# Tuning an antibody against a response regulator

The surface this antibody covers is a patchwork of helices and loops, with hydrophobic side chains lying near charged and polar ones. It belongs to a response regulator from Alphaproteobacteria. Every structure and binding outcome here is computed, not measured.

Target: MTSALDRSLRILVAEDDAMIAFDVIDALAEFGCTASGPAATVKAALNKAEDPADQIDGALLDLDLRGERSYPVATALIRRNIPFAFTSGYGADAIEAAFRAYPCLLKPINRSDLLTVLRGFQTPADGADALNGLLCRKPDHTRGPEG

Starting antibody Fv: VH: DVQLQESGPSLVKPSQTLSLTCSVTGDRIILFQWSWIRKFPGNRLEYMGYVMLLDETAYNPSLKSRISITRDTSKNQYYLDLNSVTTEDTATYYCANPLRNYWGQGTLVTVSA VL: DIVLTQSPATLSVTPGNSVSLSCRASQSVKGYLHWYQQKSHESPRLLIKYVSRRDSGIPSRFRGRGRGTRFRLSINSVETEDFGMYFCQQTYSSHQTFGGGTKLEIK

Structure prediction before any mutation:
């Protein structure tokens, strides 16, 4: 194997913290990927997600972009059949029931978990079980209901 | 390896409802948009509609008074109901996610008295 | 409705030669145009998405191009496995539509 992925992927990075965004972009580059964005707002991320000229293979969506939930971006990606994962701050968020099936990476994002997500973007069947293990959820009794 | 399989009747009488099931294995249907597409005699394809997240649907306007597409994520299945069929609804019906290249094998449904 | 008109309806070619298939949209589809192949007794197969992006595993002899309302699918050095029906599709509107198809057959 000459690389961690079968091909280069173009990944939308929706993240409102510039330093976190650049760290993610650097990590993507280590895996031979390129980034769309970074997009710091839901509006900016939607513009990227809905632009057919931006040939996005997958997305990493901060759950909260400047106080606004990124769910509209996720919906736009689903309409384009583009896979994605949420990212979230450590121990921070409850995901709405409709979106709990999607993978989620806790920040700070480690390289191994990121690679697992990227492999799932290439080949959903290969990554399905590993992606199910990537959750942003708090321990059992610390937040409201998951669904 | 993702597999889609259509099931349902191969013969339906005019004025009845055509009901088909798409069973999906190898991926979770909650994650994506899922479509019904039919091929008429003469090799013409018609996009019928989709269902996706939050049970959002969009239907071909020529069918919209007669069509319903629904899903059951716990069974990993989605469904087509086409009411008031005529012989002009005779076609091979595919369940699909075309942009991810997921297609069922197709099922021929004949509408005939 | 966005109408996609494909031409020619039938295209005969000797293997090894190159062909180009046309898809014209009645209005702009803003790059939401995709190409499929359907061989006899098979389900459709995605070739090109978003005008020019080959799907995984599609040979490089398949190339898409276009802008505005005019789109083309090129097949360089046609191989015997390439014969069959080719369809364009637009997904710009929620009322998605297919073109009428081009049959590629051996000359």
């Amino acid at each position: 194997m000459t690389s961690a992925l079968d091909r280069s992927l173009r990944i939308l990075v929706a993240e409102d913290d510039a330093m976190i965004a650049f760290d993610v972009i650097d990590a993507l580059a280590e895996f031979g990927c390129t980034a769309s964005g970074p997009a710091a707002t839901v509006k900016a991320a939607l513009n990227k997600a809905e632009d057919p000229a931006d040939q996005i293979d997958g997305a990493l969506l901060d759950l909260d972009l400047r106080g606004e939930r990124s769910y509209p971006v996720a919906t736009a990606l689903i309409r384009r059949n583009i896979p994605f994962a949420f990212t979230s701050g450590y121990g921070a968020d409850a995901i709405e029931a409709a979106f709990r099936a999607y993978p989620c990476l806790l920040k700070p994002i480690n390289r191994s978990d990121l690679l697992t997500v990227l492999r799932g973007f290439q080949t959903p069947a290969d990554g399905a079980d590993a992606l199910n293990g990537l959750l942003c959820r708090k321990p059992d009794h610390t937040r409201g209901p998951e669904g | 390896d993702v597999q889609l399989q259509e099931s349902g009747p191969s013969l339906v009488k005019p004025s009845q409802t055509l009901s088909l099931t798409c069973s999906v294995t190898g991926d979770r249907i909650i994650l994506f948009q899922w479509s019904w597409i039919r091929k008429f005699p003469g090799n013409r394809l018609e996009y019928m509609g989709y269902v996706m997240l939050l049970d959002e649907t969009a239907y071909n306007p020529s069918l919209k008074s007669r069509i319903s597409i629904t899903r059951d994520t716990s069974k990993n299945q989605y469904y087509l109901d086409l009411n008031s069929v005529t012989t002009e609804d005779t076609a091979t019906y595919y369940c699909a996610n075309p942009l991810r290249n997921y297609w069922g094998q197709g099922t021929l449904v004949t509408v005939s008295a | 409705d966005i109408v996609l008109t494909q031409s020619p309806a039938t295209l005969s070619v000797t293997p090894g030669n190159s062909v180009s298939l046309s898809c014209r949209a009645s209005q702009s589809v803003k790059g939401y145009l995709h190409w499929y192949q359907q061989k006899s007794h098979e389900s459709p197969r995605l070739l090109i998405k978003y005008v020019s992006r080959r799907d995984s595993g599609i040979p490089s002899r398949f190339r898409g191009r276009g802008r505005g309302t005019r789109f083309r699918l090129s097949i360089n050095s046609v191989e015997t496995e390439d014969f069959g029906m080719y369809f364009c599709q637009q997904t710009y509107s929620s009322h998605q539509t297919f073109g009428g198809g081009t049959k590629l057959e051996i000359k």

Numbering is sequential along each chain. Antibody residues are marked heavy or light, and unmarked ones are the target's. Each step builds on, and is compared with, the best design so far.

## Step 1: Heavy CDR-H2

Heavy Leu53Trp replaces a leucine nestled against the target's Ile78, Phe99 and Tyr102. This is expected to reduce affinity sharply. No reliable complex emerges, perhaps because tryptophan is too bulky for this hydrophobic patch.

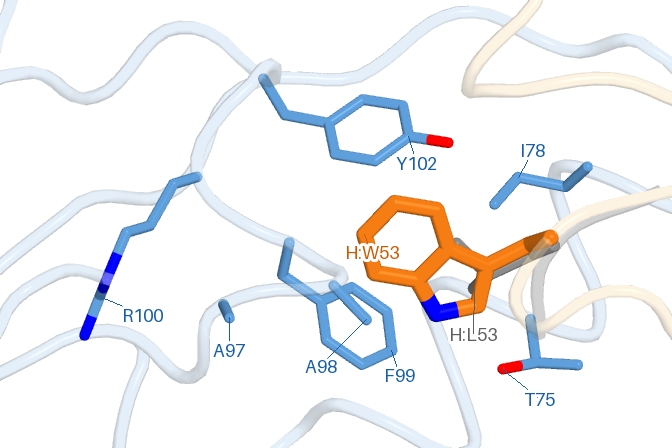
Heavy Leu53Trp near Ile78, Phe99 and Tyr102, with the old side chain gray, the new one orange and target residues blue. Dashes in these pictures mark polar contacts in a single prediction; a bond that most other predictions lack is treated as absent in the text.

## Step 2: Both chains

Heavy Arg28Pro/Arg100Ser accompanies light Arg53Lys. Heavy Arg28 grazes Ala101 and Asn132, heavy Arg100 hydrogen-bonds to Asn81's backbone, and light Arg53 engages Gln55 and forms a salt bridge with Asp57.

Predicted affinity falls steeply. The model cannot place the antibody confidently, and lost polar contacts are a possible cause.

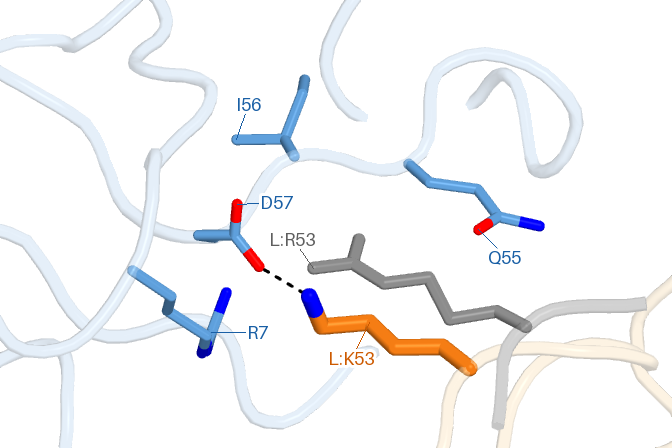
Light Arg53Lys beside Arg7, Gln55 and Asp57.

## Step 3: Light CDR-L2

Light Tyr50Phe removes the hydroxyl from a tyrosine that rests on Pro52 and Arg80 and hydrogen-bonds to the latter. The change is expected to reduce affinity. Phenylalanine only brushes Arg80, suggesting that the hydroxyl holds the ring in place.

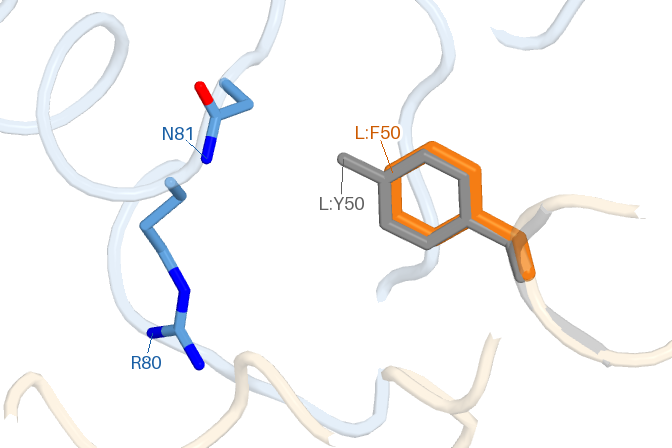
Light Tyr50Phe beside Arg80 and Asn81.

## Step 4: Heavy CDR-H2

Heavy Leu53Val shortens the side chain facing Ile78, Phe99 and Tyr102. Enhanced affinity is expected, and the change is kept. Valine still meets Ile78 and Phe99, though no longer Tyr102. A compact hydrophobic group probably fits with less strain.

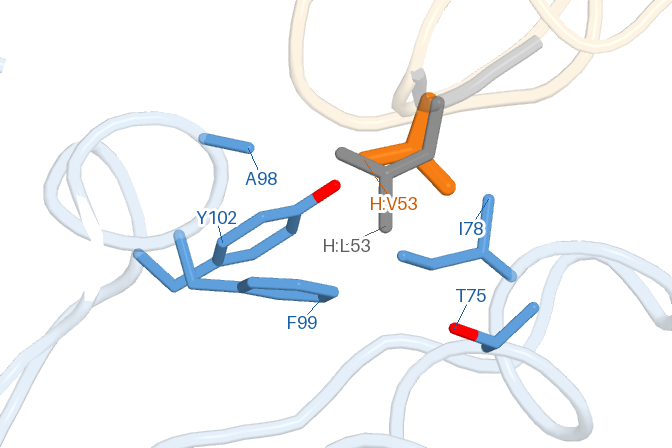
Heavy Leu53Val among Ile78, Phe99 and Tyr102.

## Step 5: Heavy CDR-H1

In heavy Gly26Glu/Asp27Phe/Leu31Phe, the first two original residues skim the loop around Pro124. Heavy Leu31 lies against Ala101 and Tyr102, with a backbone hydrogen bond to the tyrosine.

The trio is expected to enhance affinity and carries forward. Heavy Phe27 settles on Pro124, and heavy Phe31 on Tyr102 and Pro103, while heavy Ile30 and Val53 gain contact with Tyr102. Broader nonpolar packing may explain the gain, since aromatic rings pair well with proline.

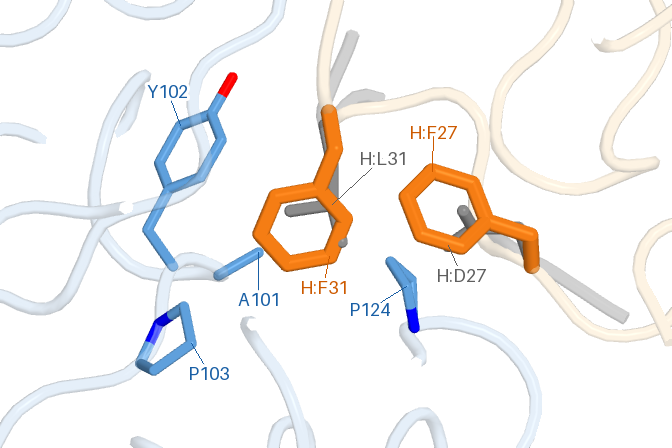
Heavy Asp27Phe/Leu31Phe with Tyr102, Pro103 and Pro124.

## Step 6: Both chains

Heavy Asn97Asp joins light Tyr32Phe/Arg53Tyr. In this model, the original residues hydrogen-bond to Asn81, Glu50's backbone and Pro52's backbone, respectively.

The set is expected to reduce affinity greatly. No dependable binding arrangement appears, possibly because several hydrogen bonds are disturbed at once.

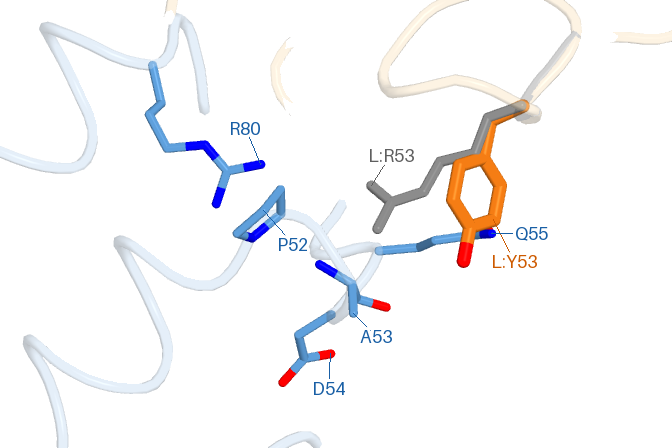
Light Arg53Tyr near Pro52, Gln55 and Arg80.

## Step 7: CDR-H1 and CDR-L1

Heavy Phe31His/Phe32Met comes with light Gly31Tyr. The heavy rings cover Tyr102 and Pro103, and Asn81 through Pro83, respectively, while the light glycine just reaches Pro52.

A large reduction in affinity is expected. The antibody's placement becomes uncertain, so lost packing cannot be distinguished from crowding by the new tyrosine.

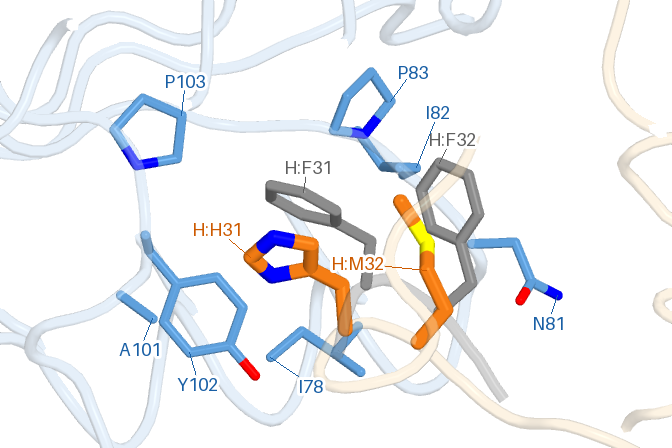
Heavy Phe31His/Phe32Met near Asn81, Pro83 and Tyr102.

## Step 8: Heavy CDR-H1

Heavy Glu26Gly reverts a residue that grazes Ala125. Affinity is expected to stay about level, so the glutamate remains. Glycine makes the same faint contact, suggesting that this position contributed little in step 5.

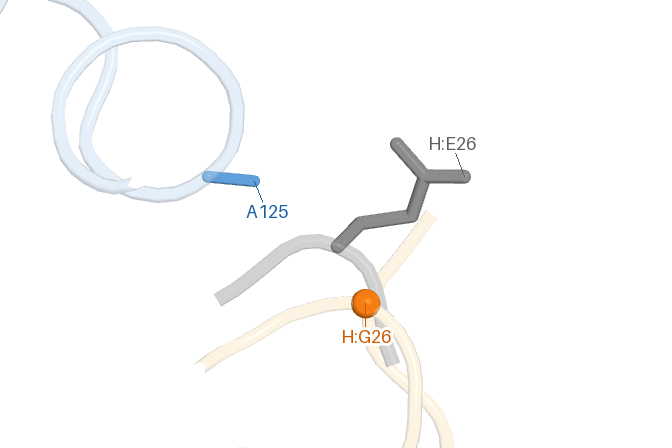
Heavy Glu26Gly beside Ala125.

## Step 9: Heavy CDR-H2 and CDR-H3

Heavy Val53Ile/Leu99Phe/Arg100Ser alters the valine on the hydrophobic patch, a leucine skimming Asn81 and an arginine bonded to Asn81's backbone. Together they are expected to reduce affinity.

Heavy Phe99 and Ser100 both engage Asn81, and heavy Ile53 trades Tyr102 for Ala98. Heavy Ile30 loses its packing and hydrogen bond with Tyr102, which may outweigh the new contacts.

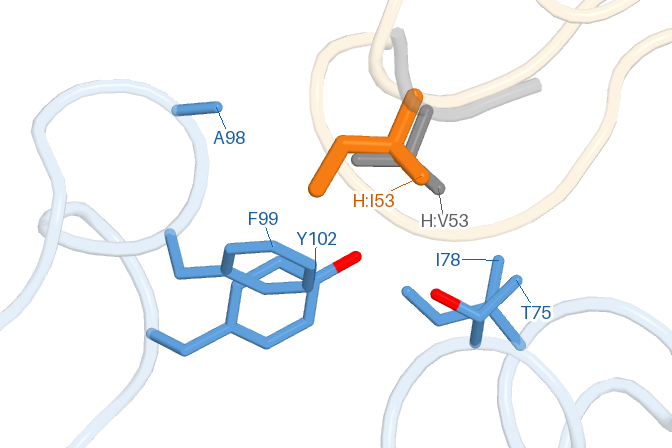
Heavy Val53Ile among Ile78, Ala98, Phe99 and Tyr102.

## Step 10: CDR-H1 and CDR-L3

Heavy Phe27Asp/Phe31Arg is paired with light Tyr92Lys. Heavy Phe27 sits on Pro124 and heavy Phe31 on Tyr102 and Pro103, while light Tyr92 has no lasting target contact.

This combination is expected to enhance affinity, and all three changes stay. Heavy Asp27 still contacts Pro124, heavy Arg31 hydrogen-bonds to Gly120's backbone, and light Lys92 remains off the interface. Arginine's long reach may help, though its contribution is not isolated.

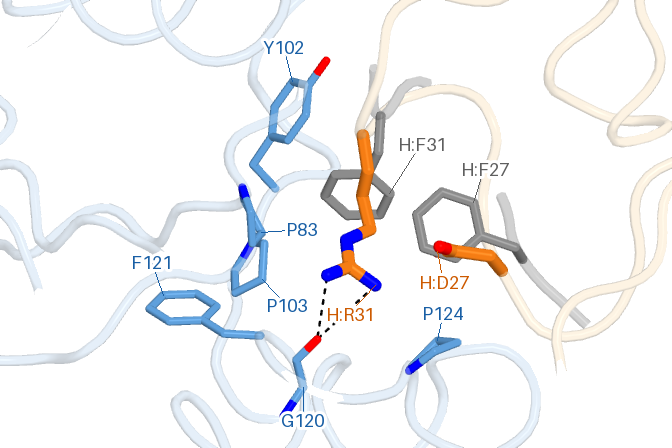
Heavy Phe27Asp/Phe31Arg with Tyr102, Gly120 and Pro124.

## Step 11: Heavy CDR-H1 and CDR-H3

Heavy Asp27Gly/Ile30Thr/Asn97Asp changes residues that contact Pro124, the Ala101–Tyr102 pair and Asn81, respectively. Reduced affinity is expected.

The antibody shifts, heavy Thr30 makes only glancing contacts, and the hydrogen bonds from heavy positions 97 and 31 to Asn81 and Gly120 disappear. Several anchors seem to loosen together.

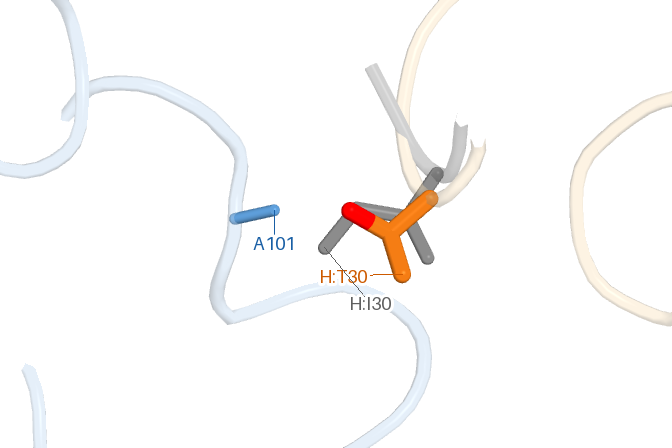
Heavy Ile30Thr beside Ala101.

## Step 12: CDR-H1 and CDR-L1

Heavy Ile30Pro/Phe32Leu accompanies light Tyr32Val. Heavy Ile30 holds Ala101 and Tyr102, heavy Phe32 covers Asn81 and Pro83, and light Tyr32 rests on Pro52 while bonding to Glu50's backbone.

Affinity is expected to drop sharply. The antibody moves, and all three replacements hardly reach the target. Smaller side chains probably cannot fill these spaces, and proline also lacks a backbone hydrogen to donate.

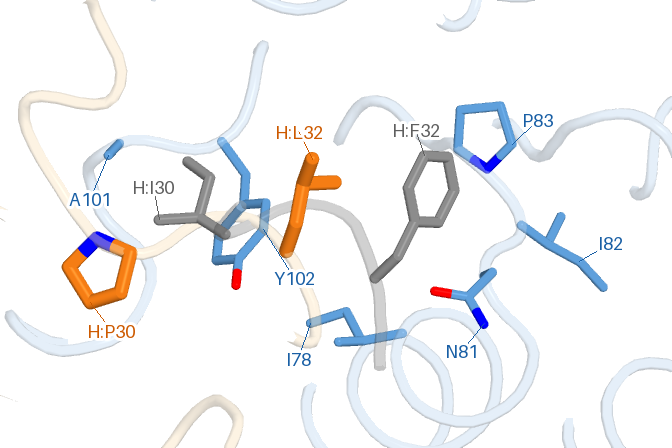
Heavy Ile30Pro/Phe32Leu near Asn81, Pro83 and Tyr102.

## Step 13: CDR-H1 and CDR-L1

Heavy Phe32Met/Gln33Leu comes with light Gly31Glu. Heavy Phe32 lies on Asn81 and Pro83, heavy Gln33 hydrogen-bonds to Arg79's backbone and to Asn81, and light Gly31 brushes Pro52.

These changes are expected to reduce affinity substantially. No convincing complex forms. Leucine's side chain cannot replace glutamine's hydrogen bond, which is one plausible cost.

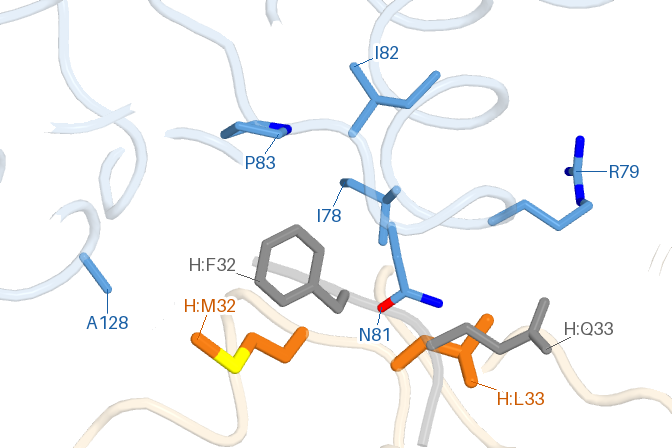
Heavy Phe32Met/Gln33Leu near Arg79, Asn81 and Pro83.

## Step 14: Across the heavy chain

Heavy Arg28Leu/Tyr50Ile/Leu99Val replaces an arginine with no stable contact and two residues that graze Arg79 and Asn81, respectively. The prediction is for reduced affinity.

Heavy Leu28 skims Asn132, heavy Ile50 loses touch with the target, heavy Val99 packs against Asn81, and heavy Met52 leaves Thr75. These small differences do not clearly explain the result.

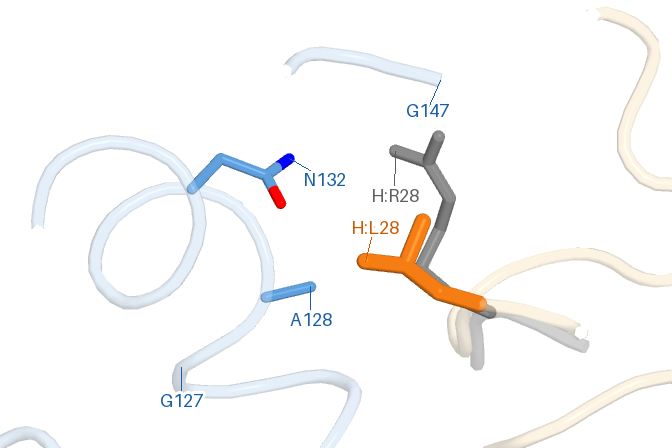
Heavy Arg28Leu near Ala128 and Asn132.

## Step 15: Across the heavy chain

Heavy Asp27Leu/Val53Leu/Arg100Asn changes residues resting on Pro124, the hydrophobic patch and Asn81, respectively. A steep reduction in affinity is expected.

Both leucines pack against the target, but heavy Asn100 scarcely reaches Asn81, and heavy Arg31 loses its bond to Gly120. Step 4 suggests that the leucine at heavy position 53 bears part of the cost.

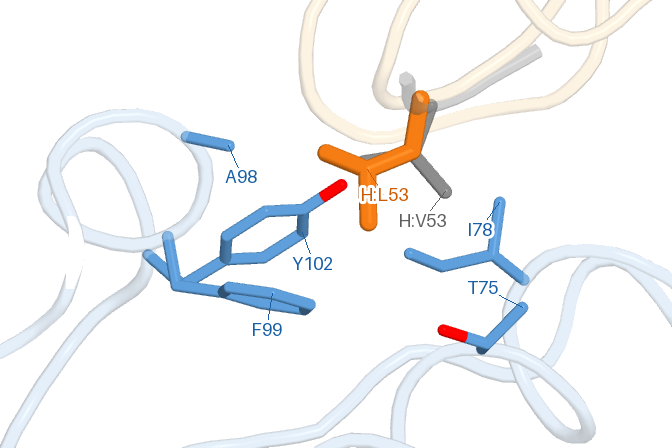
Heavy Val53Leu among Ile78, Ala98, Phe99 and Tyr102.

## Step 16: CDR-H3 and CDR-L1

Heavy Asn97Leu joins light Gly31Trp/Tyr32Val. Heavy Asn97 hydrogen-bonds to Asn81, while the light residues border Pro52, with the tyrosine also bonding to Glu50's backbone.

The set is expected to reduce affinity severely, and the model finds no trustworthy placement. Lost hydrogen bonds and tryptophan's bulk could both contribute.

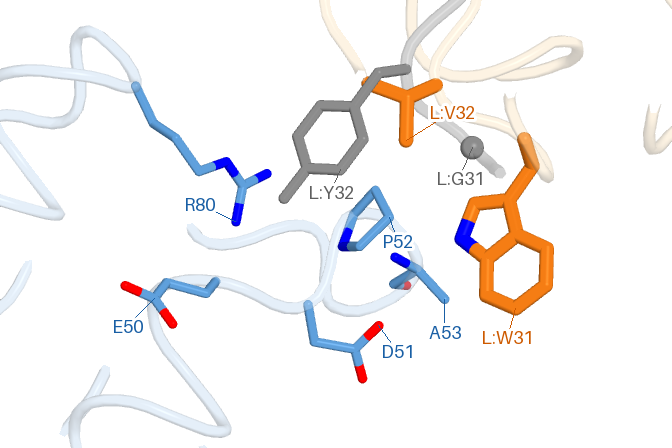
Light Gly31Trp/Tyr32Val near Glu50, Pro52 and Arg80.

## The resulting design

The best design overall comes from step 10. It carries heavy Gly26Glu/Leu31Arg/Leu53Val and light Tyr92Lys, and is expected to have much higher affinity than the start.

Final antibody Fv: VH: DVQLQESGPSLVKPSQTLSLTCSVTEDRIIRFQWSWIRKFPGNRLEYMGYVMVLDETAYNPSLKSRISITRDTSKNQYYLDLNSVTTEDTATYYCANPLRNYWGQGTLVTVSA VL: DIVLTQSPATLSVTPGNSVSLSCRASQSVKGYLHWYQQKSHESPRLLIKYVSRRDSGIPSRFRGRGRGTRFRLSINSVETEDFGMYFCQQTKSSHQTFGGGTKLEIK

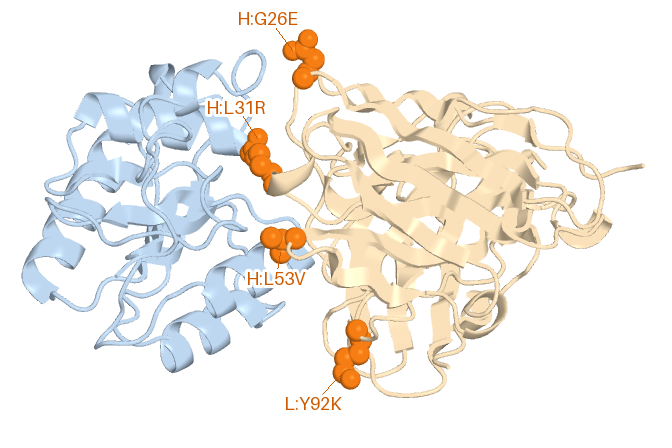
The final complex, with the target pale blue, the antibody pale orange and side chains that differ from the start as orange spheres.

## What this target wants

The clearest predicted preferences come from single changes: a compact valine at heavy 53, facing Ile78, Phe99 and Tyr102, and a tyrosine at light 50 that can hydrogen-bond to Arg80.

Combined changes give less certain guidance. The predictions favor keeping hydrophobic heavy Ile30 against Ala101 and Tyr102, aromatic heavy Phe32 over Asn81 and Pro83, and long heavy Arg31 reaching Gly120's backbone. They also favor polar heavy Gln33, Asn97 and Arg100 around Arg79 and Asn81, and light Tyr32 beside Glu50 and Pro52. Salt bridges from heavy Glu56 to Arg79 and light Arg53 to Asp57 complete the modelled interface.

The predictions argue against extra bulk at heavy 53 and, more tentatively, against enlarging light Gly31, shrinking the packing residues or stripping hydrogen-bonding groups from the antibody around the target's Asn81.